Biochemist: The target is a putative endonuclease from Alicyclobacillus.

Target sequence: MTATRKELGSLGESFVSTYLERCLGWRVIERNWRVRYGELDLLAENACELVAVEVKTRSFPVPGDPIEALRPVQIGRLVAALTAYAADTARWPVVALDVVAVTWRDGLVVGFRHERVYPV

Starting nanobody sequence: QLQLVESGGGLVQPGGSLRLSCEASGFTISNYFDYWYRQAPGKQRELVAFIITVGVKNYADSVKGRFTISRDNAKNTVYLQMNSLRPEDTAIYYCAKEDIYPDGAEEYWGKGTPVTVSS

This is the structural model for those sequences.
């Protein structure tokens, strides 16, 4: 079955959400987390961090494209939003931004990378 | 219909090794996570190891360095190599598979294979 671009994006988010919860033991709090200055795909927590996660989904035959980093101004704005969110609940001493890239080929995951973008 | 069948369990002395197999039949190619769980008598079932489609793996702290999960896609089989076995590894071991869709996931479970580690 060939997935549309919209279905591929949703498949990527479901795959990454499962990875965060089952592999890392994080708790996914929100999907499609939207703030005034931008949107990230997932918001999750671990023992001491509130982590916003951007999910990058790509399909073959354009493998090997580098994970595009969030632009510095976007990082700054998202960190400010995360910090405000964390302060409102007083639960997390650290906020972070991650990118998880998933590459699909013929309906299968063939590439998977998880990088901490902030703090660096 | 997807079926998962475990094999390779048995009785082994402490320090010994076993290799568990989980063969899938009726399986079609899809995006999935493969898991090994175990349940000791009187305890809750716990995740032992998992592997995702591209070979990303993780293990429970209690088994790290001793257990290895692997997958052979050509045989539709997932393995758990268990080395340096201890009495506390005694449990029924289950394989599980989670198939991921854009709007959810579906879990499949094997019937379990018993492992006893006893001197």
């Amino acid at each position: 079955m060939t997935a549309t671009r919209k279905e591929l994006g949703s498949l990527g988010e479901s795959f990454v959400s499962t990875y965060l919860e089952r592999c890392l033991g994080w708790r996914v709090i929100e999907r499609n987390w939207r703030v005034r200055y931008g949107e990230l795909d997932l918001l999750a927590e671990n023992a001491c961090e509130l982590v916003a996660v951007e999910v990058k989904t790509r399909s073959f035959p354009v493998p090997g494209d580098p994970i595009e980093a969030l632009r510095p101004v976007q990082i700054g704005r998202l960190v400010a939003a995360l910090t405000a969110y964390a302060a409102d609940t007083a639960r997390w001493p650290v906020v972070a931004l991650d990118v998880v890239a998933v590459t699909w080929r013929d309906g299968l995951v063939v590439g998977f990378r998880h990088e901490r973008v902030y703090p660096v | 219909q997807l079926q998962l069948v475990e094999s390779g369990g048995g009785l082994v002395q402490p320090g010994g090794s076993l290799r568990l197999s989980c063969e899938a039949s009726g399986f079609t190619i899809s995006n999935y996570f493969d898991y090994w769980y175990r349940q000791a008598p009187g305890k809750q079932r716990e995740l032992v190891a998992f592997i995702i489609t591209v070979g990303v793996k993780n293990y429970a702290d209690s088994v790290k360095g001793r257990f290895t999960i692997s997958r052979d896609n050509a045989k539709n089989t997932v393995y758990l190599q268990m080395n340096s076995l201890r009495p506390e590894d005694t449990a029924i071991y289950y394989c599980a598979k989670e198939d991921i869709y854009p709007d959810g996931a579906e879990e499949y479970w094997g019937k379990g294979t018993p492992v006893t580690v006893s001197s």

Structural biologist: All the structures and binding outcomes here are computed predictions, not measurements.

Biochemist: Numbering each chain sequentially, what does F33H in the binder's CDR1 do?

Structural biologist: It is disfavored by the calculation. A nonpolar ring becomes a smaller, polar one, but neither design is placed reliably on the target, so contacts cannot explain the result. The starting design remains the incumbent, the best so far.

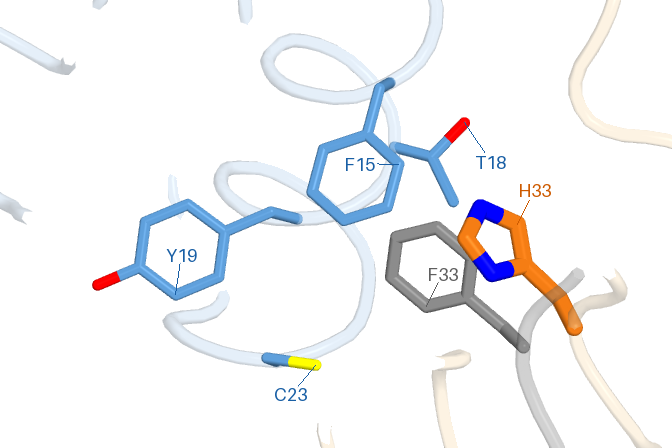
F33H near target F15, T18, Y19 and C23, with the old side chain gray, the new one orange and target residues blue. Throughout, dashed lines are the polar contacts of just the one model drawn; only those that persist from model to model count as bonds in the text.

Biochemist: What about I52Y, in CDR2?

Structural biologist: That is a predicted loss. Tyrosine brings a bulky ring and a hydroxyl in place of a branched hydrocarbon. The binding arrangement is uncertain with either residue, which leaves the cause open.

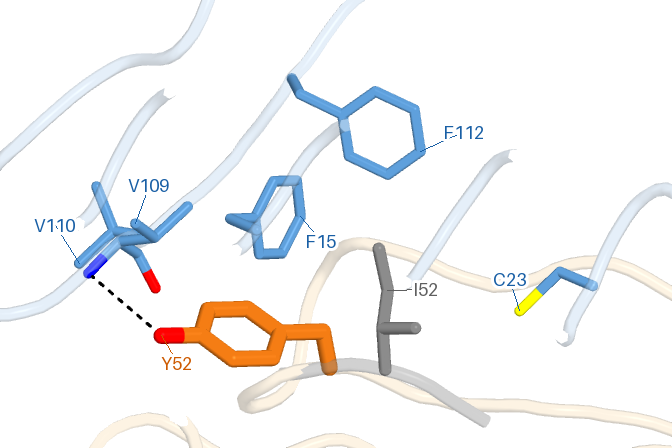
I52Y with target F15, C23, V109, V110 and F112.

Biochemist: And E98D, in CDR3?

Structural biologist: A large predicted gain makes this variant the incumbent. The binder now settles into a well-defined position, with its D98 resting against target T18 and forming a salt bridge with target R22. Aspartate keeps the negative charge but is one methylene shorter, so it probably presents that charge at a more suitable distance.

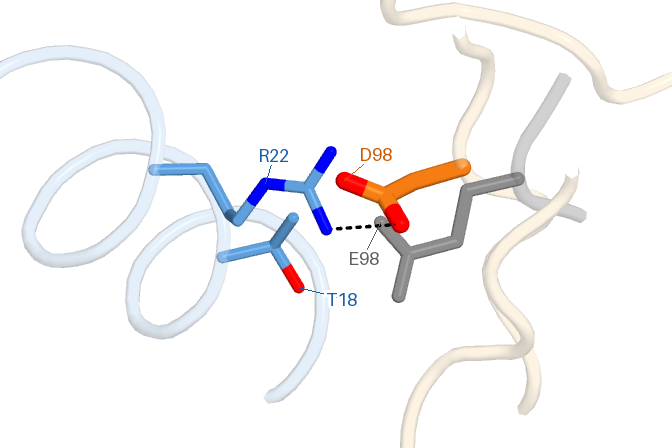
E98D beside target T18 and R22.

Biochemist: With D98 in place, how does I100M in CDR3 fare?

Structural biologist: The calculation disfavors it. Methionine covers target S14, F15 and T18 just as isoleucine does, but the backbone hydrogen bonds from binder Y101 and G104 to target S14 disappear. The stiffer, beta-branched isoleucine may help hold the loop in the shape those bonds need.

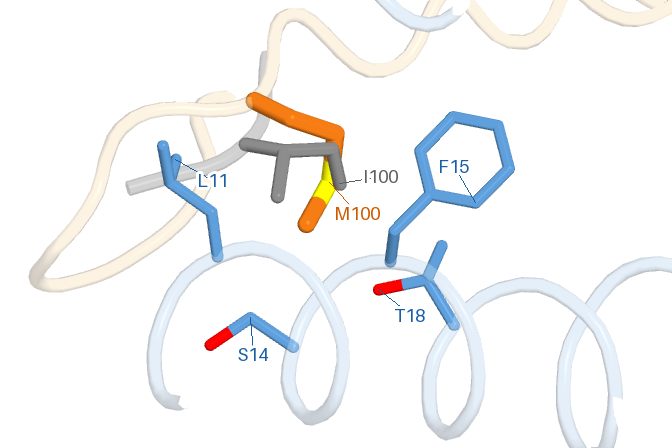
I100M with target L11, S14, F15 and T18.

Biochemist: What happens with Y32T, in CDR1?

Structural biologist: The prediction is essentially unchanged, and Y32 stays. The tyrosine lies against target F15, W104 and V109 and hydrogen-bonds to the backbone of target G107, whereas threonine makes no consistent contact. Those interactions look substantial, yet seem to be dispensable.

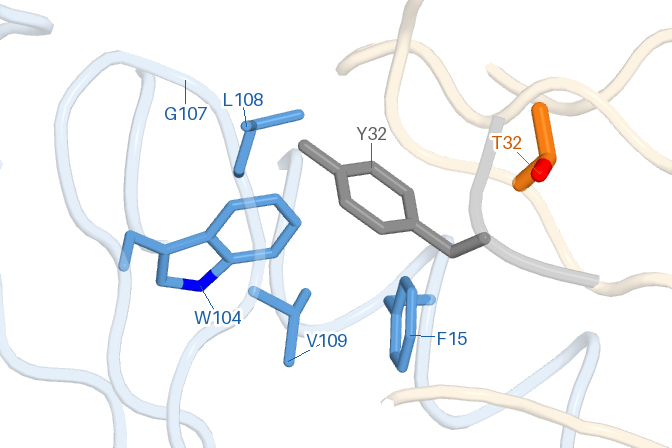
Y32T near target F15, W104, G107, L108 and V109.

Biochemist: And Y35W, in the same loop?

Structural biologist: It gives a predicted loss. Both rings sit against target R22 and C23, and the variant even adds a backbone hydrogen bond between binder P102 and target R31. The contacts don't account for the loss, though the larger ring may fit less comfortably.

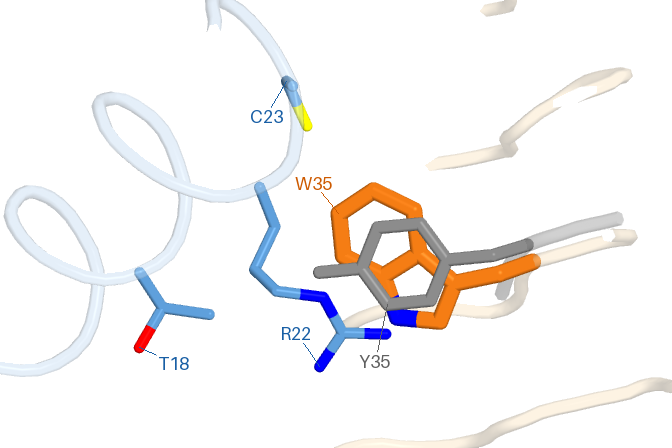
Y35W beside target T18, R22 and C23.

Biochemist: What does A96D do in CDR3?

Structural biologist: This mutation is disfavored. Alanine only grazes target R22, while aspartate forms a salt bridge with it, and binder P102 picks up contact with target S10. However, binder D98 and E107 already pair with that arginine. Another acid may cost more in repulsion and lost hydration than its salt bridge returns.

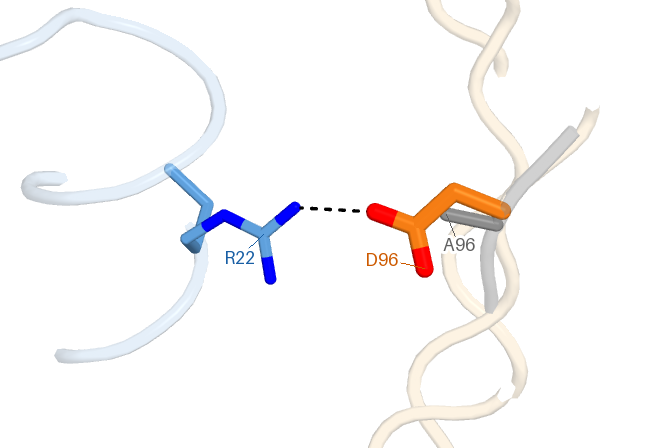
A96D next to target R22.

Biochemist: How about D98Y, also in CDR3?

Structural biologist: The predicted loss is large. Aspartate's contact with target T18 and salt bridge to target R22 give way to a complex with no dependable arrangement. Taken with the glutamate result, this suggests that the position needs both a short side chain and a negative charge.

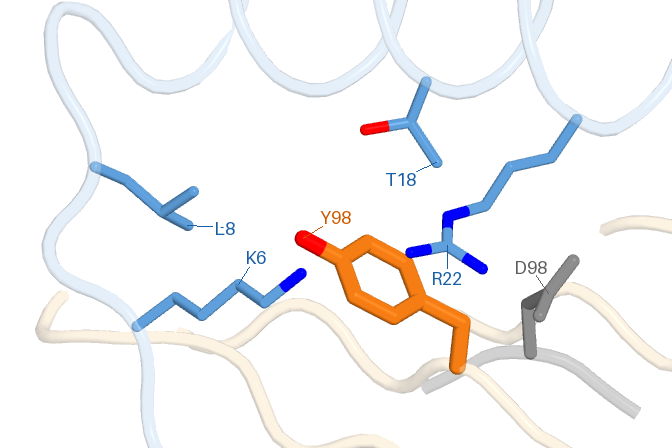
D98Y with target K6, L8, T18 and R22.

Biochemist: What comes of I29Y, in CDR1?

Structural biologist: It comes out about level, so I29 is retained. Isoleucine just brushes target L108, and tyrosine finds no lasting partner. The position appears to lie at the rim, where a bigger side chain has little to offer.

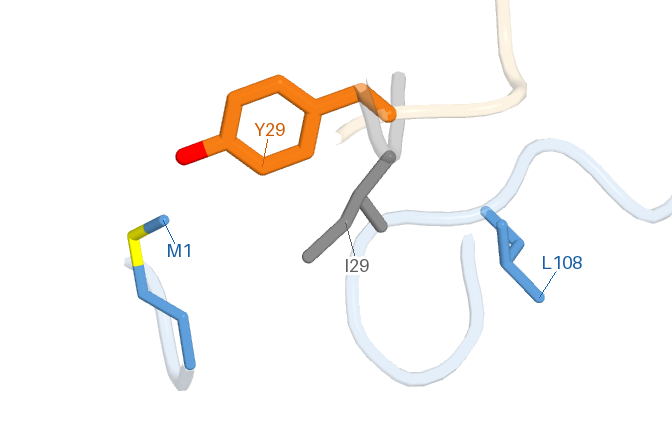
I29Y with target M1 and L108.

Biochemist: And Y35L, further along CDR1?

Structural biologist: The calculation finds little difference, and the incumbent keeps Y35. Leucine makes only glancing contact with target R22 and C23, where tyrosine sits snugly. New contacts may compensate: binder N31 with target W104, binder D98 with target R22, and binder P102 with target S10. A ring seems optional here.

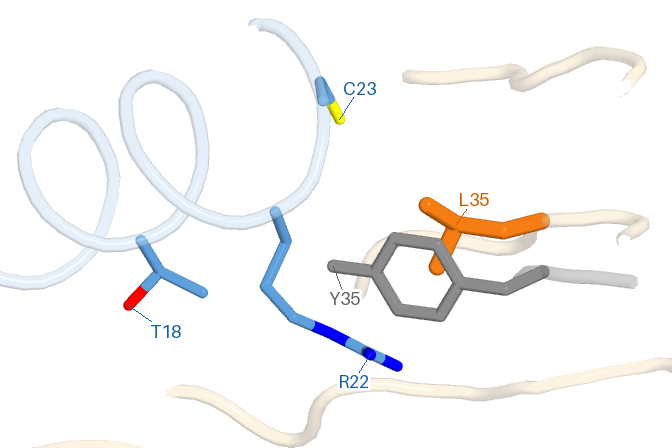
Y35L beside target T18, R22 and C23.

Biochemist: What is the effect of F50T, in CDR2?

Structural biologist: It is a predicted loss. Threonine still reaches target C23, as phenylalanine does, but binder I52 loses contact with target Y19. Binder N31 and P102 gain contacts with target W104 and S10, respectively, without making up the difference. The large ring may support the neighboring hydrophobic packing.

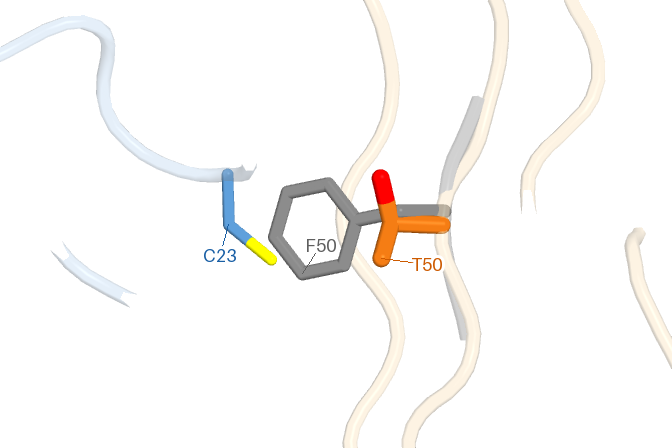
F50T next to target C23.

Biochemist: And I52Q, in that loop?

Structural biologist: The calculation strongly disfavors it. Isoleucine nestles among target F15, Y19 and C23, whereas the glutamine variant cannot be positioned with confidence. A polar amide probably suits this hydrophobic patch poorly. Since tyrosine also loses in the starting design, a compact, nonpolar residue looks preferable.

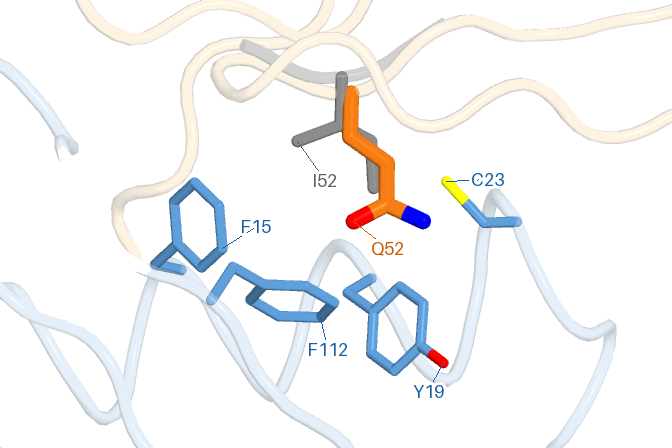
The I52Q variant laid onto the incumbent's pose, with target F15, Y19, C23 and F112.

Biochemist: How does E107W in CDR3 compare?

Structural biologist: It is disfavored. Tryptophan keeps glutamate's contact with target R22 but cannot form its salt bridge, and the hydrogen bond from binder framework residue Y37 to that arginine goes too. Covering the arginine is apparently no substitute for pairing with its charge.

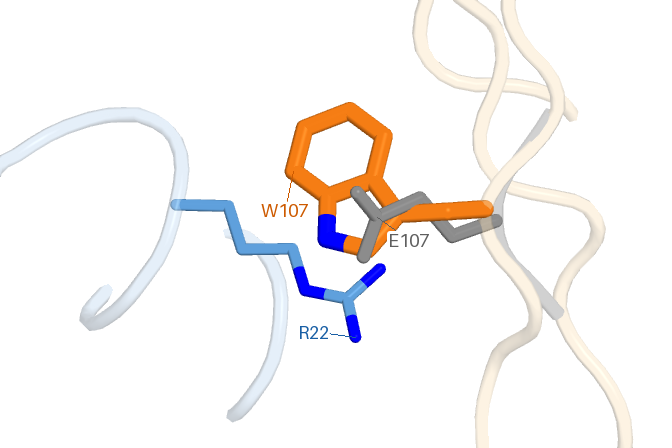
E107W beside target R22.

Biochemist: What about F33Y, in CDR1?

Structural biologist: That brings a large predicted loss. Tyrosine preserves the contacts with target F15, T18, Y19 and C23 and adds a hydrogen bond to the F15 backbone. Binder N31, D98 and P102 also gain packing against target W104, R22 and S10, respectively. None of this explains a loss, but burying a hydroxyl in a tight, mostly nonpolar site might.

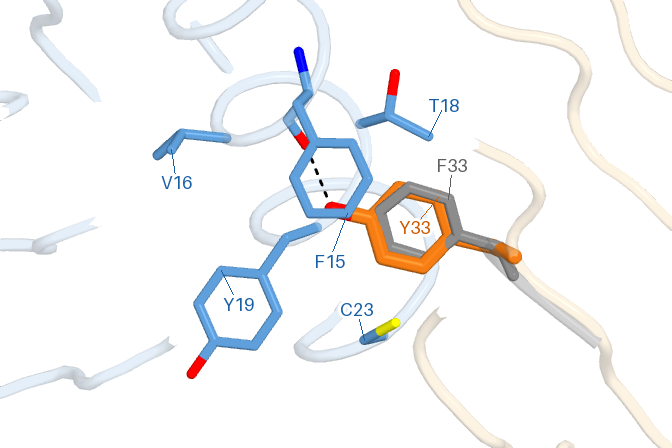
F33Y among target F15, V16, T18, Y19 and C23.

Biochemist: And F33I?

Structural biologist: It is favored by the calculation and joins D98 in the incumbent. Isoleucine keeps target F15, Y19 and C23 while giving up T18. Binder N31 now meets target W104 and binder P102 meets target S10, although binder V54 leaves target V110. Those new contacts also occur in disfavored variants, so they are unlikely to be the whole reason. Given the histidine and tyrosine results, I infer that the site prefers a compact side chain with no polar group.

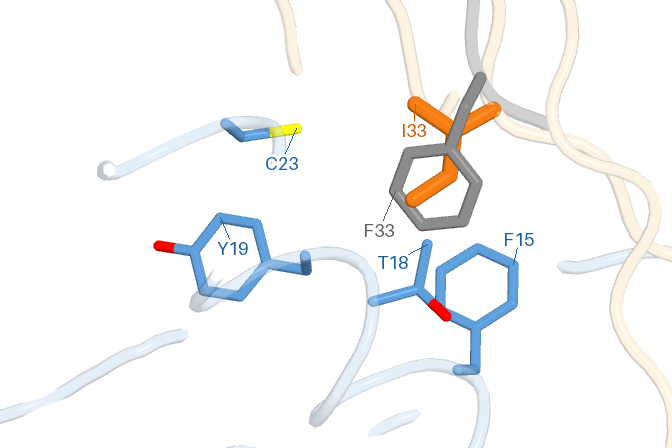
F33I among target F15, T18, Y19 and C23.

Biochemist: On that background, what does T53I do in CDR2?

Structural biologist: It yields a predicted gain and is carried forward. Threonine touches target V109 and V110, while isoleucine lies against V109 and G111 on the same strand. Binder N31 also gains contact with target L108 and a hydrogen bond to the backbone of target V109. Trading a hydroxyl for more hydrocarbon may seat both loops better on this nonpolar stretch.

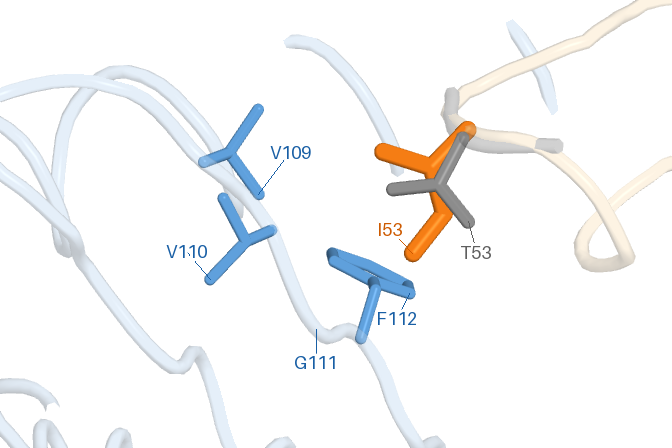
T53I alongside target V109, V110, G111 and F112.

Biochemist: What about E107D, in CDR3?

Structural biologist: It is heavily disfavored. Glutamate lies against target R22 and forms a salt bridge with it, but with aspartate the binder's placement becomes uncertain. The charge is the same, so reach is the likely problem. The very shortening that is favored at binder position 98 is costly here.

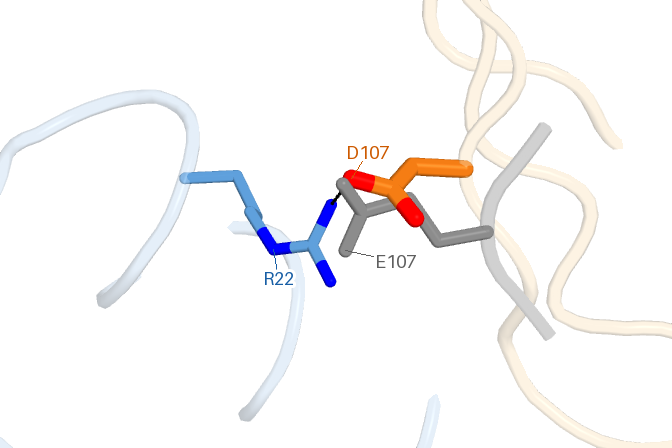
E107D next to target R22.

Biochemist: And I100L, in the same loop?

Structural biologist: The result is a large predicted loss. Isoleucine fits against target S14, F15 and T18, whereas the leucine variant has no trustworthy binding arrangement. The two residues differ only in where they branch. Together with methionine, this suggests that beta-branched shape matters beyond hydrophobicity.

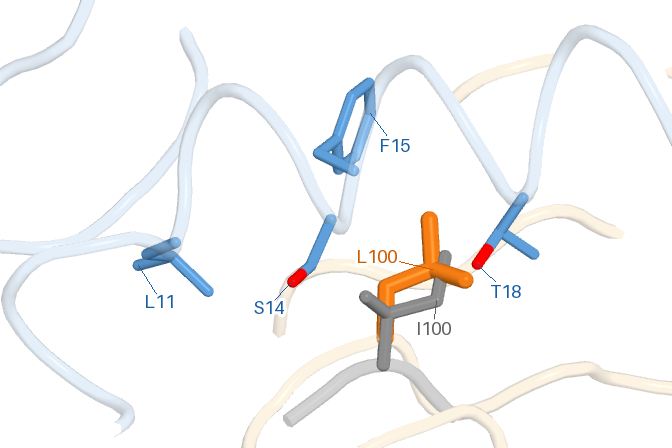
I100L with target L11, S14, F15 and T18.

Biochemist: Which design ranks best overall?

Structural biologist: The one combining F33I, T53I and E98D. The calculation favors it far above the start, and its interface is confidently predicted.

Final sequence: QLQLVESGGGLVQPGGSLRLSCEASGFTISNYIDYWYRQAPGKQRELVAFIIIVGVKNYADSVKGRFTISRDNAKNTVYLQMNSLRPEDTAIYYCAKDDIYPDGAEEYWGKGTPVTVSS

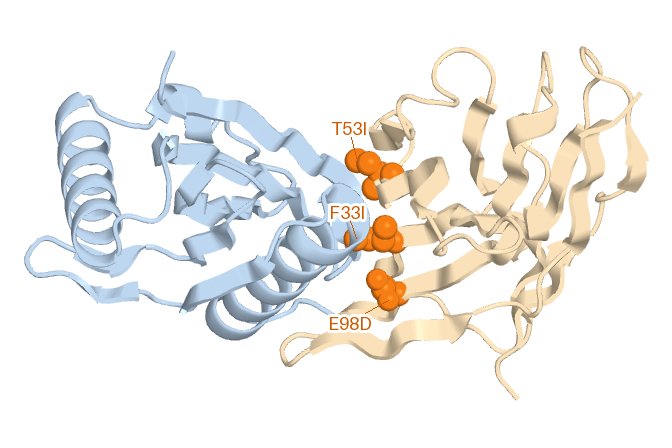
The whole final complex, with the target pale blue, the binder pale orange and the side chains that differ from the start as orange spheres.

Biochemist: So what does this target want from a binder?

Structural biologist: Around target R22, the predictions favor acids of particular lengths: a short aspartate at binder position 98 and a longer glutamate at 107, accompanied by a hydrogen bond from binder Y37. Along the helical face bearing target F15, T18, Y19 and C23, they favor isoleucine at binder positions 33, 52 and 100, with phenylalanine at 50 and the CDR3 backbone bonded to target S14. Isoleucine at binder position 53 suits the strand around target V109. Binder positions 29 and 32 look more forgiving, and 35 accepts leucine, though tryptophan is disfavored.

The predictions argue against polar groups at binder positions 33, 50 and 52, an extra acid at 96, and aromatic replacements for the acids at 98 and 107. They also call for care with apparently conservative mutations, since swapping the preferred acid at either position, or moving the branch at 100, carries a large predicted cost.